The target is ferrous iron transport protein A from the Terrabacteria group, or possibly one domain of it. The site combines largely hydrophobic strands with neighbouring helices and loops that carry several arginines.

Target sequence: MNTTLDRLSPGETATVTALDVEGPQRRRLMDLGILPGTRIRADRSSPLGDPTAYLVRGSLLVLRRNHAGRIHVDRHQG

Starting antibody Fv: VH: EVQLVESGGGLVQPGGSLRLSCAASGFTLSDYIMVWVRQAPGKGLEWVAFINHIFGDTYYADTMKGRFTISRDNSKNTLYLQMNSLRAEDTAVYYCTRVSTPKIISDVWGQGTLVTVSS VL: DIQMTQSPSSLSASVGDRVTITCSASSSVDWAYWYQQKPGKSPKPWIYRTSNLESGVPSRFSGSGSGTDFTLTISSLQPEDFATYYCQHGSGPGGTFGQGTKVEIK

Modelled complex:
């Protein structure tokens, strides 16, 4: 199911499909290894709403909802 | 070589303001999540505010919201905490910390700077 | 918010004793993190991701747990282990700290 990162529930896993982010912030996301095909999990401990924390390749990504909404994912909740 | 040094603490009356600084050396501050953590005398640790390294978004504990502002100056490699409308319960040692994102722990701490809010 | 409750608040033990400090989260967390703080000093990172010792931490320290219950264990207490130990839950920088456990040597 195609959606955006901000719509994941705590503990839910998804695969990145696209980054709707430009410039230096796009580079920083890519430096963390966030690319199409990358698996991301919403942090189980993250409070609902804003801010939201995400785990990617053992690293922590903390984003406001509007920024998380620019990362497109394919939901595959197991 | 990695070091954080806080400054700007002191004695201030209730309702007053202070600006704390945290000078980073040995690493680029904007590559890390940076956190202010405080400790009241004889008490435990309490996170105050942090700033993320990707979009520069800022986050505050509920009790500080609206009174404190975290910011950074990347050209000076320095983190700031602007504290307004200070109260007696804000009396604490204020620490600047760096978060290791692979380990997800505050791995570098400064020595702290004491803020005393008293009449 | 997830609360971290440490037990005991303080303890006194003899050199060579096995010491266990517990930390209970109000809901499930991925990891716990531990810090050591000596009087007048900044906290030191001690154990990350529940069970991994930071560089320079003696092997007599160990961490374990999952879900809501986490422990820090000192297998044979030494005089230099006198300190306050804090846990923090593993949600990143906004994670709450436990109230601390003060360890005193008899």
């Amino acid at each position: 199911m195609n959606t955006t990162l901000d719509r994941l529930s705590p503990g839910e896993t998804a695969t990145v499909t696209a980054l709707d982010v430009e410039g230096p912030q796009r580079r920083r996301l890519m430096d963390l290894g966030i690319l199409p095909g990358t698996r991301i999990r919403a942090d189980r401990s993250s409070p609902l709403g804003d801010p939201t924390a995400y785990l990617v390749r053992g690293s922590l990504l903390v984003l406001r909802r509007n920024h998380a909404g620019r990362i497109h994912v394919d939901r595959h909740q197991g | 070589e990695v070091q954080l040094v806080e400054s700007g603490g002191g004695l201030v009356q209730p309702g007053g303001s202070l600006r704390l600084s945290c000078a980073a050396s040995g690493f680029t501050l904007s590559d890390y999540i940076m956190v202010w953590v405080r400790q009241a005398p004889g008490k435990g640790l309490e996170w105050v505010a942090f700033i993320n390294h990707i979009f520069g978004d800022t986050y505050y504990a509920d009790t500080m919201k609206g009174r404190f502002t975290i910011s950074r100056d990347n050209s000076k490699n320095t983190l700031y905490l602007q504290m307004n409308s200070l109260r007696a319960e804000d009396t604490a040692v204020y620490y600047c910390t760096r978060v290791s994102t692979p380990k997800i722990i505050s791995d570098v701490w400064g020595q702290g700077t004491l803020v005393t809010v008293s009449s | 918010d997830i609360q971290m409750t440490q037990s005991p608040s303080s303890l006194s033990a003899s050199v060579g004793d096995r010491v266990t400090i517990t930390c209970s989260a109000s809901s499930s967390v991925d990891w716990a993190y531990w810090y050591q703080q000596k009087p007048g000093k900044s906290p030191k990172p001690w154990i990350y991701r529940t069970s991994n010792l930071e560089s320079g931490v003696p092997s007599r320290f160990s961490g374990s747990g999952s879900g809501t219950d986490f422990t820090l264990t000192i297998s044979s207490l030494q005089p230099e282990d006198f300190a306050t130990y804090y846990c923090q839950h593993g949600s990143g920088p906004g994670g709450t700290f436990g109230q601390g456990t003060k360890v005193e040597i008899k």

All structures and changes in binding here are computed from predicted interfaces, not measured. Binder residues carry H: (heavy) or L: (light) and are numbered sequentially along each chain, without an antibody scheme. Target residues have no prefix. Each mutant is built on the running best, initially the starting design, and compared with it.

## Mutant 1

What does L:p.Trp31Ile do in CDR-L1?

Result: Predicted affinity falls, and the swap is dropped. L:Trp31 rests against target Leu55, and isoleucine may be too small to replace its ring. The mutant cannot be placed reliably, so its contacts are unknown.

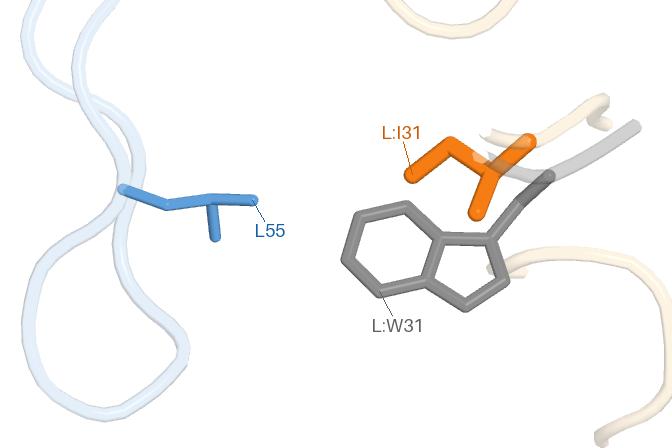
L:p.Trp31Ile beside target Leu55, with the old side chain gray, the new one orange and target residues blue. In every panel, a dashed line is a polar contact in that particular model; the description keeps to bonds found in a majority of the models.

## Mutant 2

What follows when H:p.Ile104Gly removes a CDR-H3 side chain?

Result: Predicted affinity is about the same, and the running best stands. Isoleucine lies against target Leu60, whereas glycine makes no lasting contact, so this packing seems dispensable.

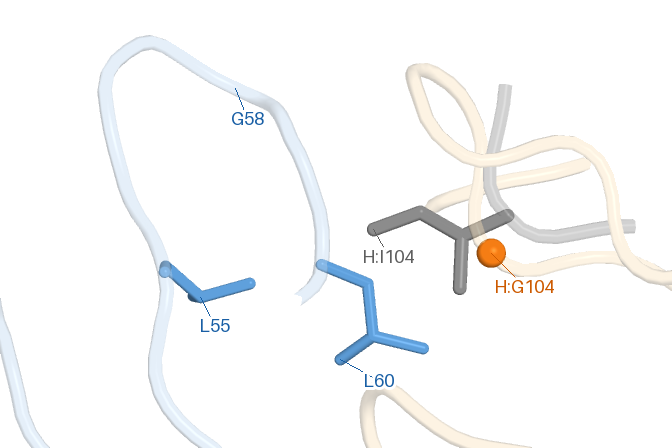
H:p.Ile104Gly with target Leu55, Gly58 and Leu60.

## Mutant 3

How does H:p.Ile33Arg fare in CDR-H1?

Result: It is predicted to weaken binding greatly and is discarded. Isoleucine only grazes target Leu60 and Val62, and the mutant has no trustworthy pose. A long, charged side chain probably fits poorly beside this hydrophobic strand.

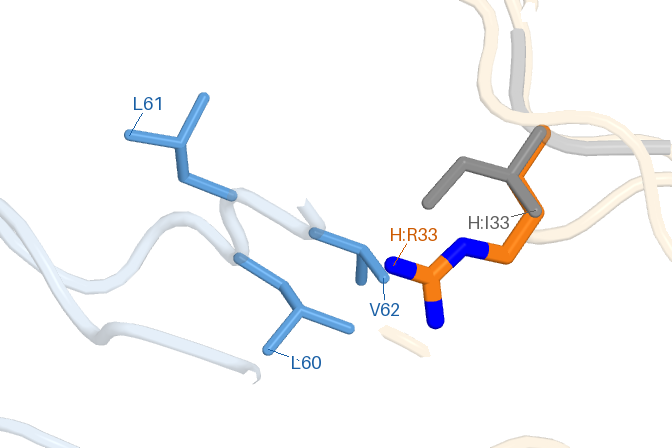
H:p.Ile33Arg laid onto the earlier pose, with target Leu60, Leu61 and Val62.

## Mutant 4

What happens when H:p.Pro102Val takes a proline out of CDR-H3?

Result: Predicted affinity holds steady, so proline stays. Proline brushes target Gly58, and valine brushes Ser59 as well. Elsewhere, H:Thr101 gains a backbone-to-backbone hydrogen bond with Leu60 while H:His53 loses its backbone bond to Arg28, changes that may cancel.

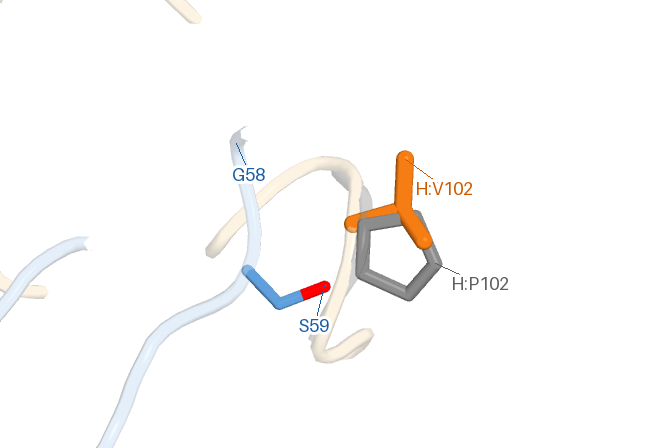
H:p.Pro102Val near target Gly58 and Ser59.

## Mutant 5

What comes of pairing H:p.Ile54Val in CDR-H2 with H:p.Pro102Arg in CDR-H3?

Result: Predicted affinity rises, and both swaps enter the running best. H:Ile54 contacts target Arg28, Leu29, Leu32 and Leu61, while the smaller valine settles against Leu32, Leu61 and Leu63. H:Arg102 keeps proline's faint contact with Gly58 and also skims Ser59. Valine may fit the leucine cluster better, but neither swap can be credited alone.

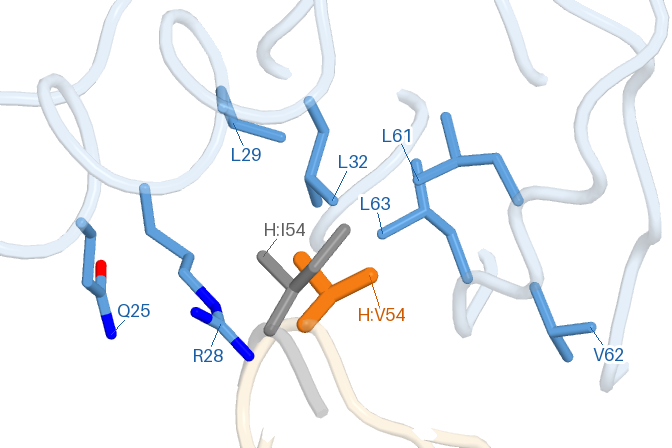
H:p.Ile54Val among target Arg28, Leu29, Leu32, Leu61 and Leu63.

## Mutant 6

What is the effect of trimming a methyl group from CDR-H3 with H:p.Thr101Ser?

Result: Predicted binding hardly moves, and threonine remains. Both residues hydrogen-bond to target Leu60 backbone to backbone, which presumably makes the methyl unimportant.

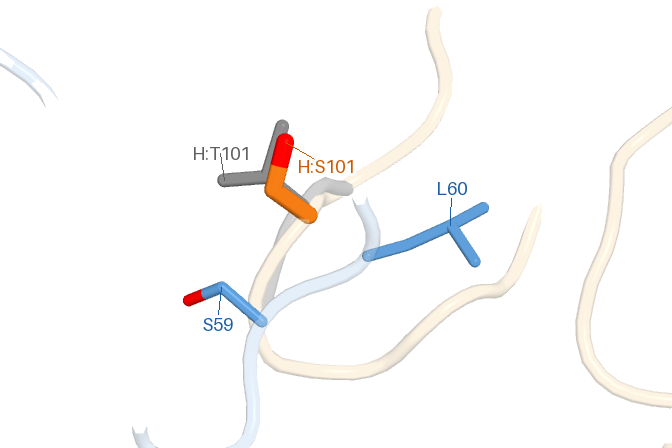
H:p.Thr101Ser beside target Ser59 and Leu60.

## Mutant 7

What if H:p.Ile104Gly is combined with L:p.Ser91Val in CDR-L3?

Result: The pair is predicted to weaken binding and is set aside. Glycine again gives up the contact with target Leu60. L:Ser91 touches and hydrogen-bonds Asp43, whereas valine presses against Asp43 and Leu60 without that bond. The glycine was neutral in an earlier background, so suspicion falls on valine or the combination.

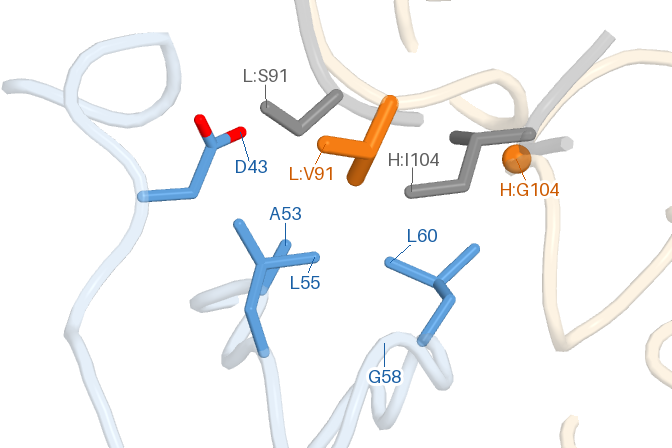
L:p.Ser91Val and H:p.Ile104Gly with target Asp43, Leu55 and Leu60.

## Mutant 8

How does a negative charge in CDR-H2, from H:p.Asn52Glu, play out?

Result: The swap is predicted to strengthen binding and joins the running best. Asparagine hydrogen-bonds to the backbone of target Val62, while glutamate scarcely reaches that residue. The contacts do not explain the gain, though longer-range attraction to the site's arginines is possible.

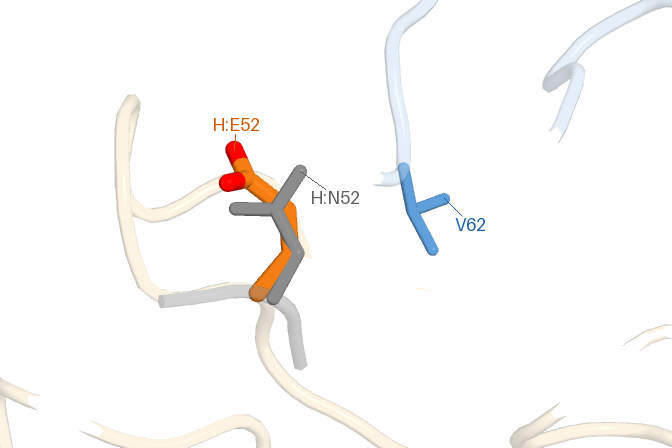
H:p.Asn52Glu next to target Val62.

## Mutant 9

What does an aromatic ring do in CDR-L3, with L:p.Ser91Tyr?

Result: Predicted affinity is essentially unchanged, and serine is retained. In this running best, serine only lightly meets target Asp43, Ser45 and Ala53. Tyrosine leans on Asp43 and Ser45 and hydrogen-bonds to the Ser45 backbone, so added contact need not bring a gain.

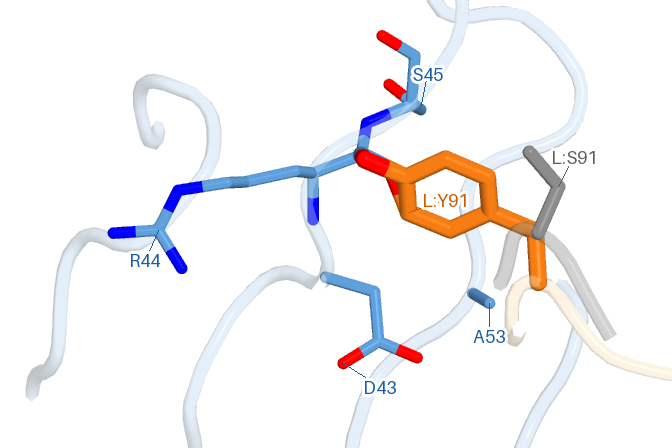
L:p.Ser91Tyr with target Asp43, Arg44, Ser45 and Ala53.

## Mutant 10

How do L:p.Asp30Asn and L:p.Trp31Tyr act together in CDR-L1?

Result: Predicted affinity falls, so neither is kept. Aspartate forms salt bridges with target Arg41 and Arg44 and bonds to the Arg44 backbone, despite sitting near the like-charged Asp43. Asparagine trades all this for a hydrogen bond to Asp43, and tyrosine loses tryptophan's hold on Leu55. Either loss could be responsible.

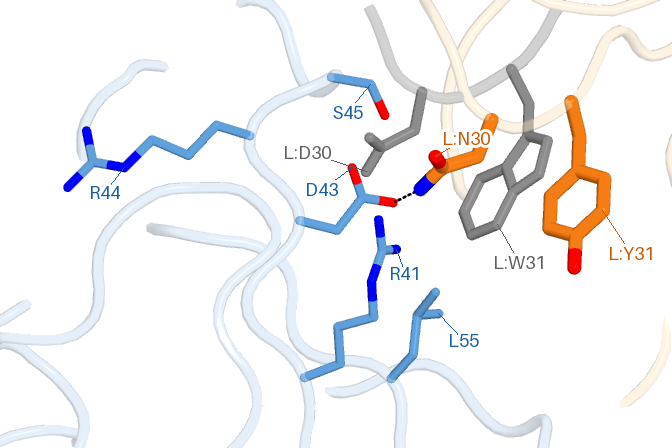
L:p.Asp30Asn and L:p.Trp31Tyr with target Arg41, Asp43, Arg44 and Leu55.

## Mutant 11

What does H:p.Ser30Leu change in CDR-H1?

Result: Predicted affinity stays level, and the swap is not adopted. Both residues bond to target Arg28 through their backbone. Leucine also lies against that arginine, apparently to little effect.

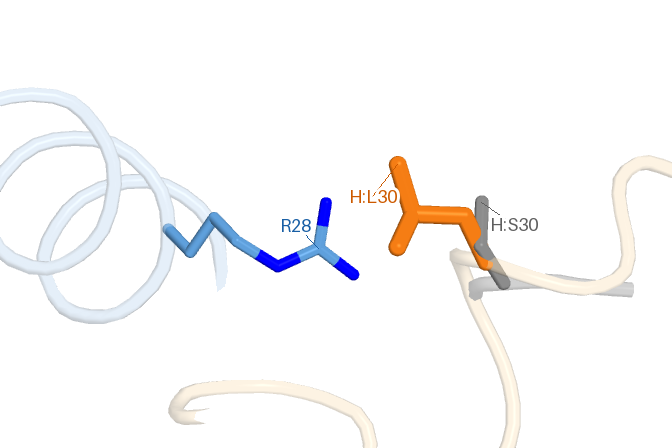
H:p.Ser30Leu beside target Arg28.

## Mutant 12

Where does H:p.Val54Arg in CDR-H2 lead?

Result: Predicted affinity falls sharply, and valine stays. Valine now nestles against target Arg28 and Leu29. With arginine the binder takes a different pose, in which the new residue meets Ala18 and forms a salt bridge with Asp20. A bulky positive group likely cannot sit among leucines and beside Arg28.

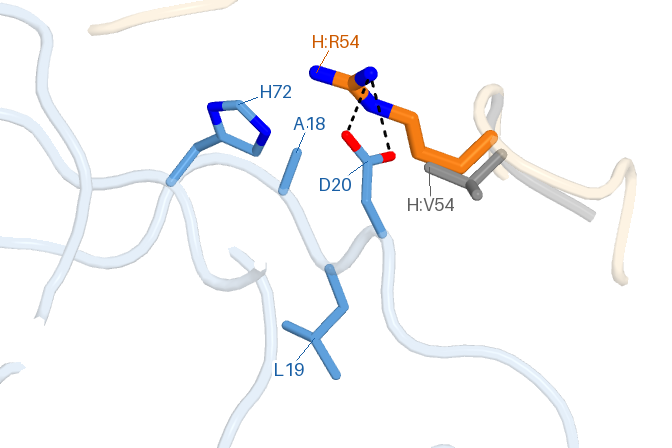
H:p.Val54Arg, with the old binder laid onto the new pose, near target Ala18 and Asp20.

## Mutant 13

What about exchanging a ring for an amide in CDR-H2, with H:p.His53Gln?

Result: Predicted affinity rises, making this the running best. Histidine's backbone bonds to target Arg28, whereas glutamine makes only glancing contact with Arg28, Leu32 and Leu60. The hydrogen bonds from H:Thr101 to Leu60 and from L:Asp30 to the Arg44 backbone also disappear. These contacts leave the improvement unexplained.

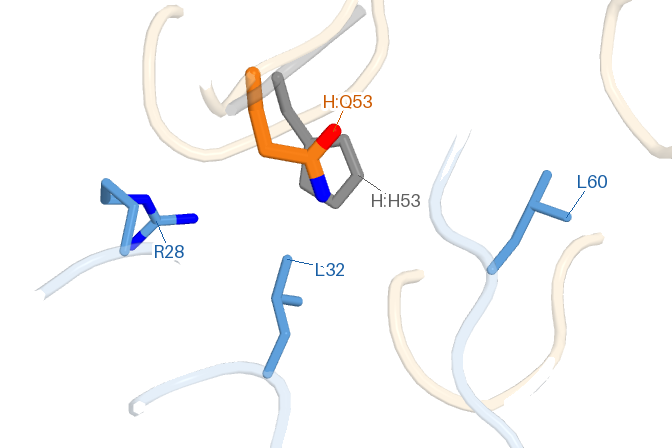
H:p.His53Gln with target Arg28, Leu32 and Leu60.

## Mutant 14

What do the adjacent CDR-L3 swaps L:p.Gly92Trp and L:p.Pro93Val do?

Result: Together they are predicted to weaken binding, and both are dropped. Beforehand, glycine grazes target Leu60 and proline sits against it. Both replacements contact Val62 instead, and framework residue L:Ile2 loses touch with Ser45. The loop may be reshaped, but this mutant cannot separate the swaps.

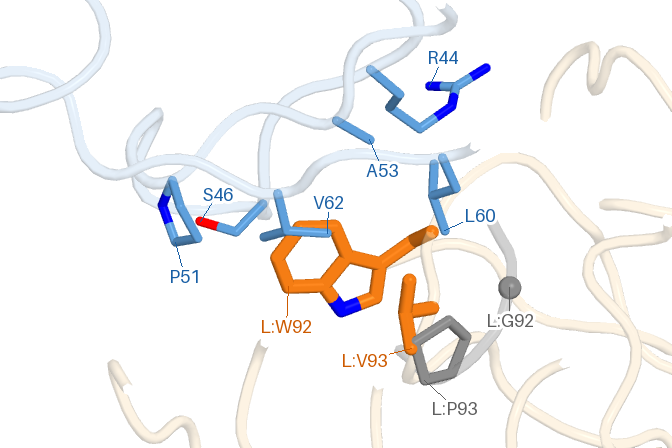
L:p.Gly92Trp and L:p.Pro93Val, with the old binder laid onto the new pose, near target Leu60 and Val62.

## Mutant 15

And if L:p.Gly92Trp is paired with H:p.Thr101Ser?

Result: Predicted affinity is much the same, so the running best stands. Tryptophan reaches target Pro47, Pro51 and Val62, where glycine only skimmed Leu60. H:Thr101 loosely borders Leu32, Gly58, Ser59 and Leu60, while serine makes a backbone hydrogen bond to Ser59. The new contacts bring no evident net benefit.

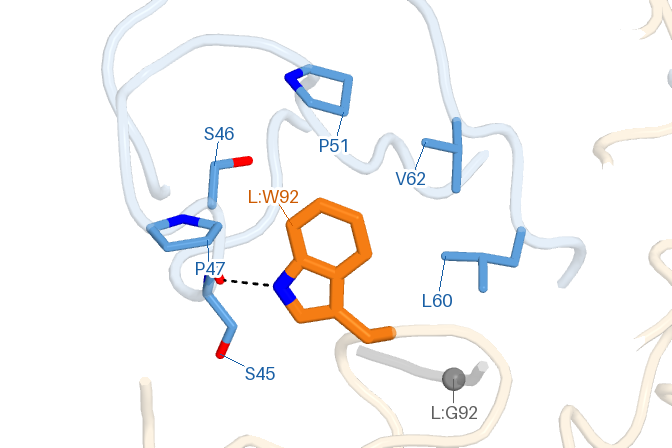
L:p.Gly92Trp with target Pro47, Pro51, Leu60 and Val62.

## Mutant 16

What does L:p.Gly92Trp do alone?

Result: Predicted binding shows no clear change, and glycine stays. Tryptophan again replaces a faint contact with target Leu60 by packing against Pro47, Pro51 and Val62. Since it is tolerated, the loss in mutant 14 probably stems from replacing L:Pro93, either by itself or next to tryptophan.

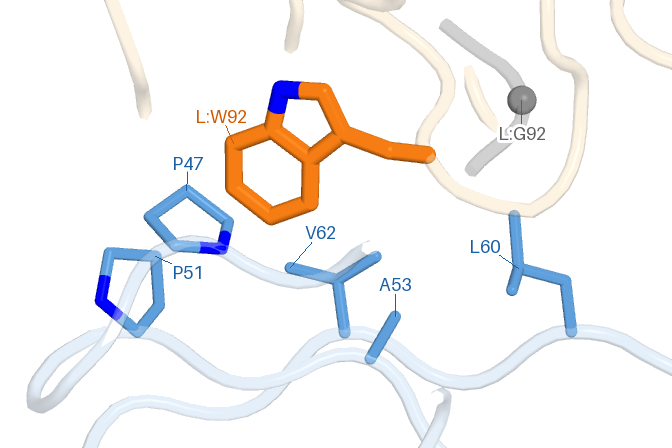
L:p.Gly92Trp among target Pro47, Pro51, Ala53, Leu60 and Val62.

## The overall best

The best design is mutant 13, carrying H:p.Asn52Glu, H:p.His53Gln, H:p.Ile54Val and H:p.Pro102Arg. Its predicted affinity is far above that of the start, and its interface is modelled with moderate confidence.

Final sequence: VH: EVQLVESGGGLVQPGGSLRLSCAASGFTLSDYIMVWVRQAPGKGLEWVAFIEQVFGDTYYADTMKGRFTISRDNSKNTLYLQMNSLRAEDTAVYYCTRVSTRKIISDVWGQGTLVTVSS VL: DIQMTQSPSSLSASVGDRVTITCSASSSVDWAYWYQQKPGKSPKPWIYRTSNLESGVPSRFSGSGSGTDFTLTISSLQPEDFATYYCQHGSGPGGTFGQGTKVEIK

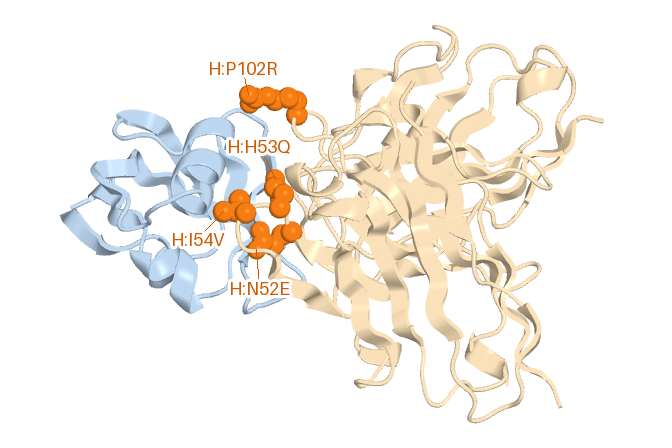
The final complex, with the target pale blue, the binder pale orange and side chains that differ from the start as orange spheres.

So what does this target want? The predictions favor a CDR-H2 with a compact hydrophobic residue at H:54, against target Gln25, Arg28 and Leu29. They also favor H:Glu52 and H:Gln53, for reasons the contacts do not reveal. H:Arg102 arrives together with H:Val54, so their separate contributions are unknown.

Several positions carry the modelled interface without having been varied. The aromatic H:Phe50 and H:Tyr59 meet target Val62, and H:Phe55 covers Val21 and Leu63. The acidic H:Asp31 and H:Asp57 pair with Arg28 and Arg64, respectively.

In the light chain, the predictions favor keeping the large ring of L:Trp31 on Leu55. On evidence from paired swaps, they also favor an acid at L:30 facing Arg41 and Arg44, and proline at L:93 against Leu60. Extra bulk from leucine at H:30, tyrosine at L:91 or tryptophan at L:92 gains little or nothing. Above all, the predictions favor keeping arginine out of H:33 and H:54, where the binder faces the target's leucines.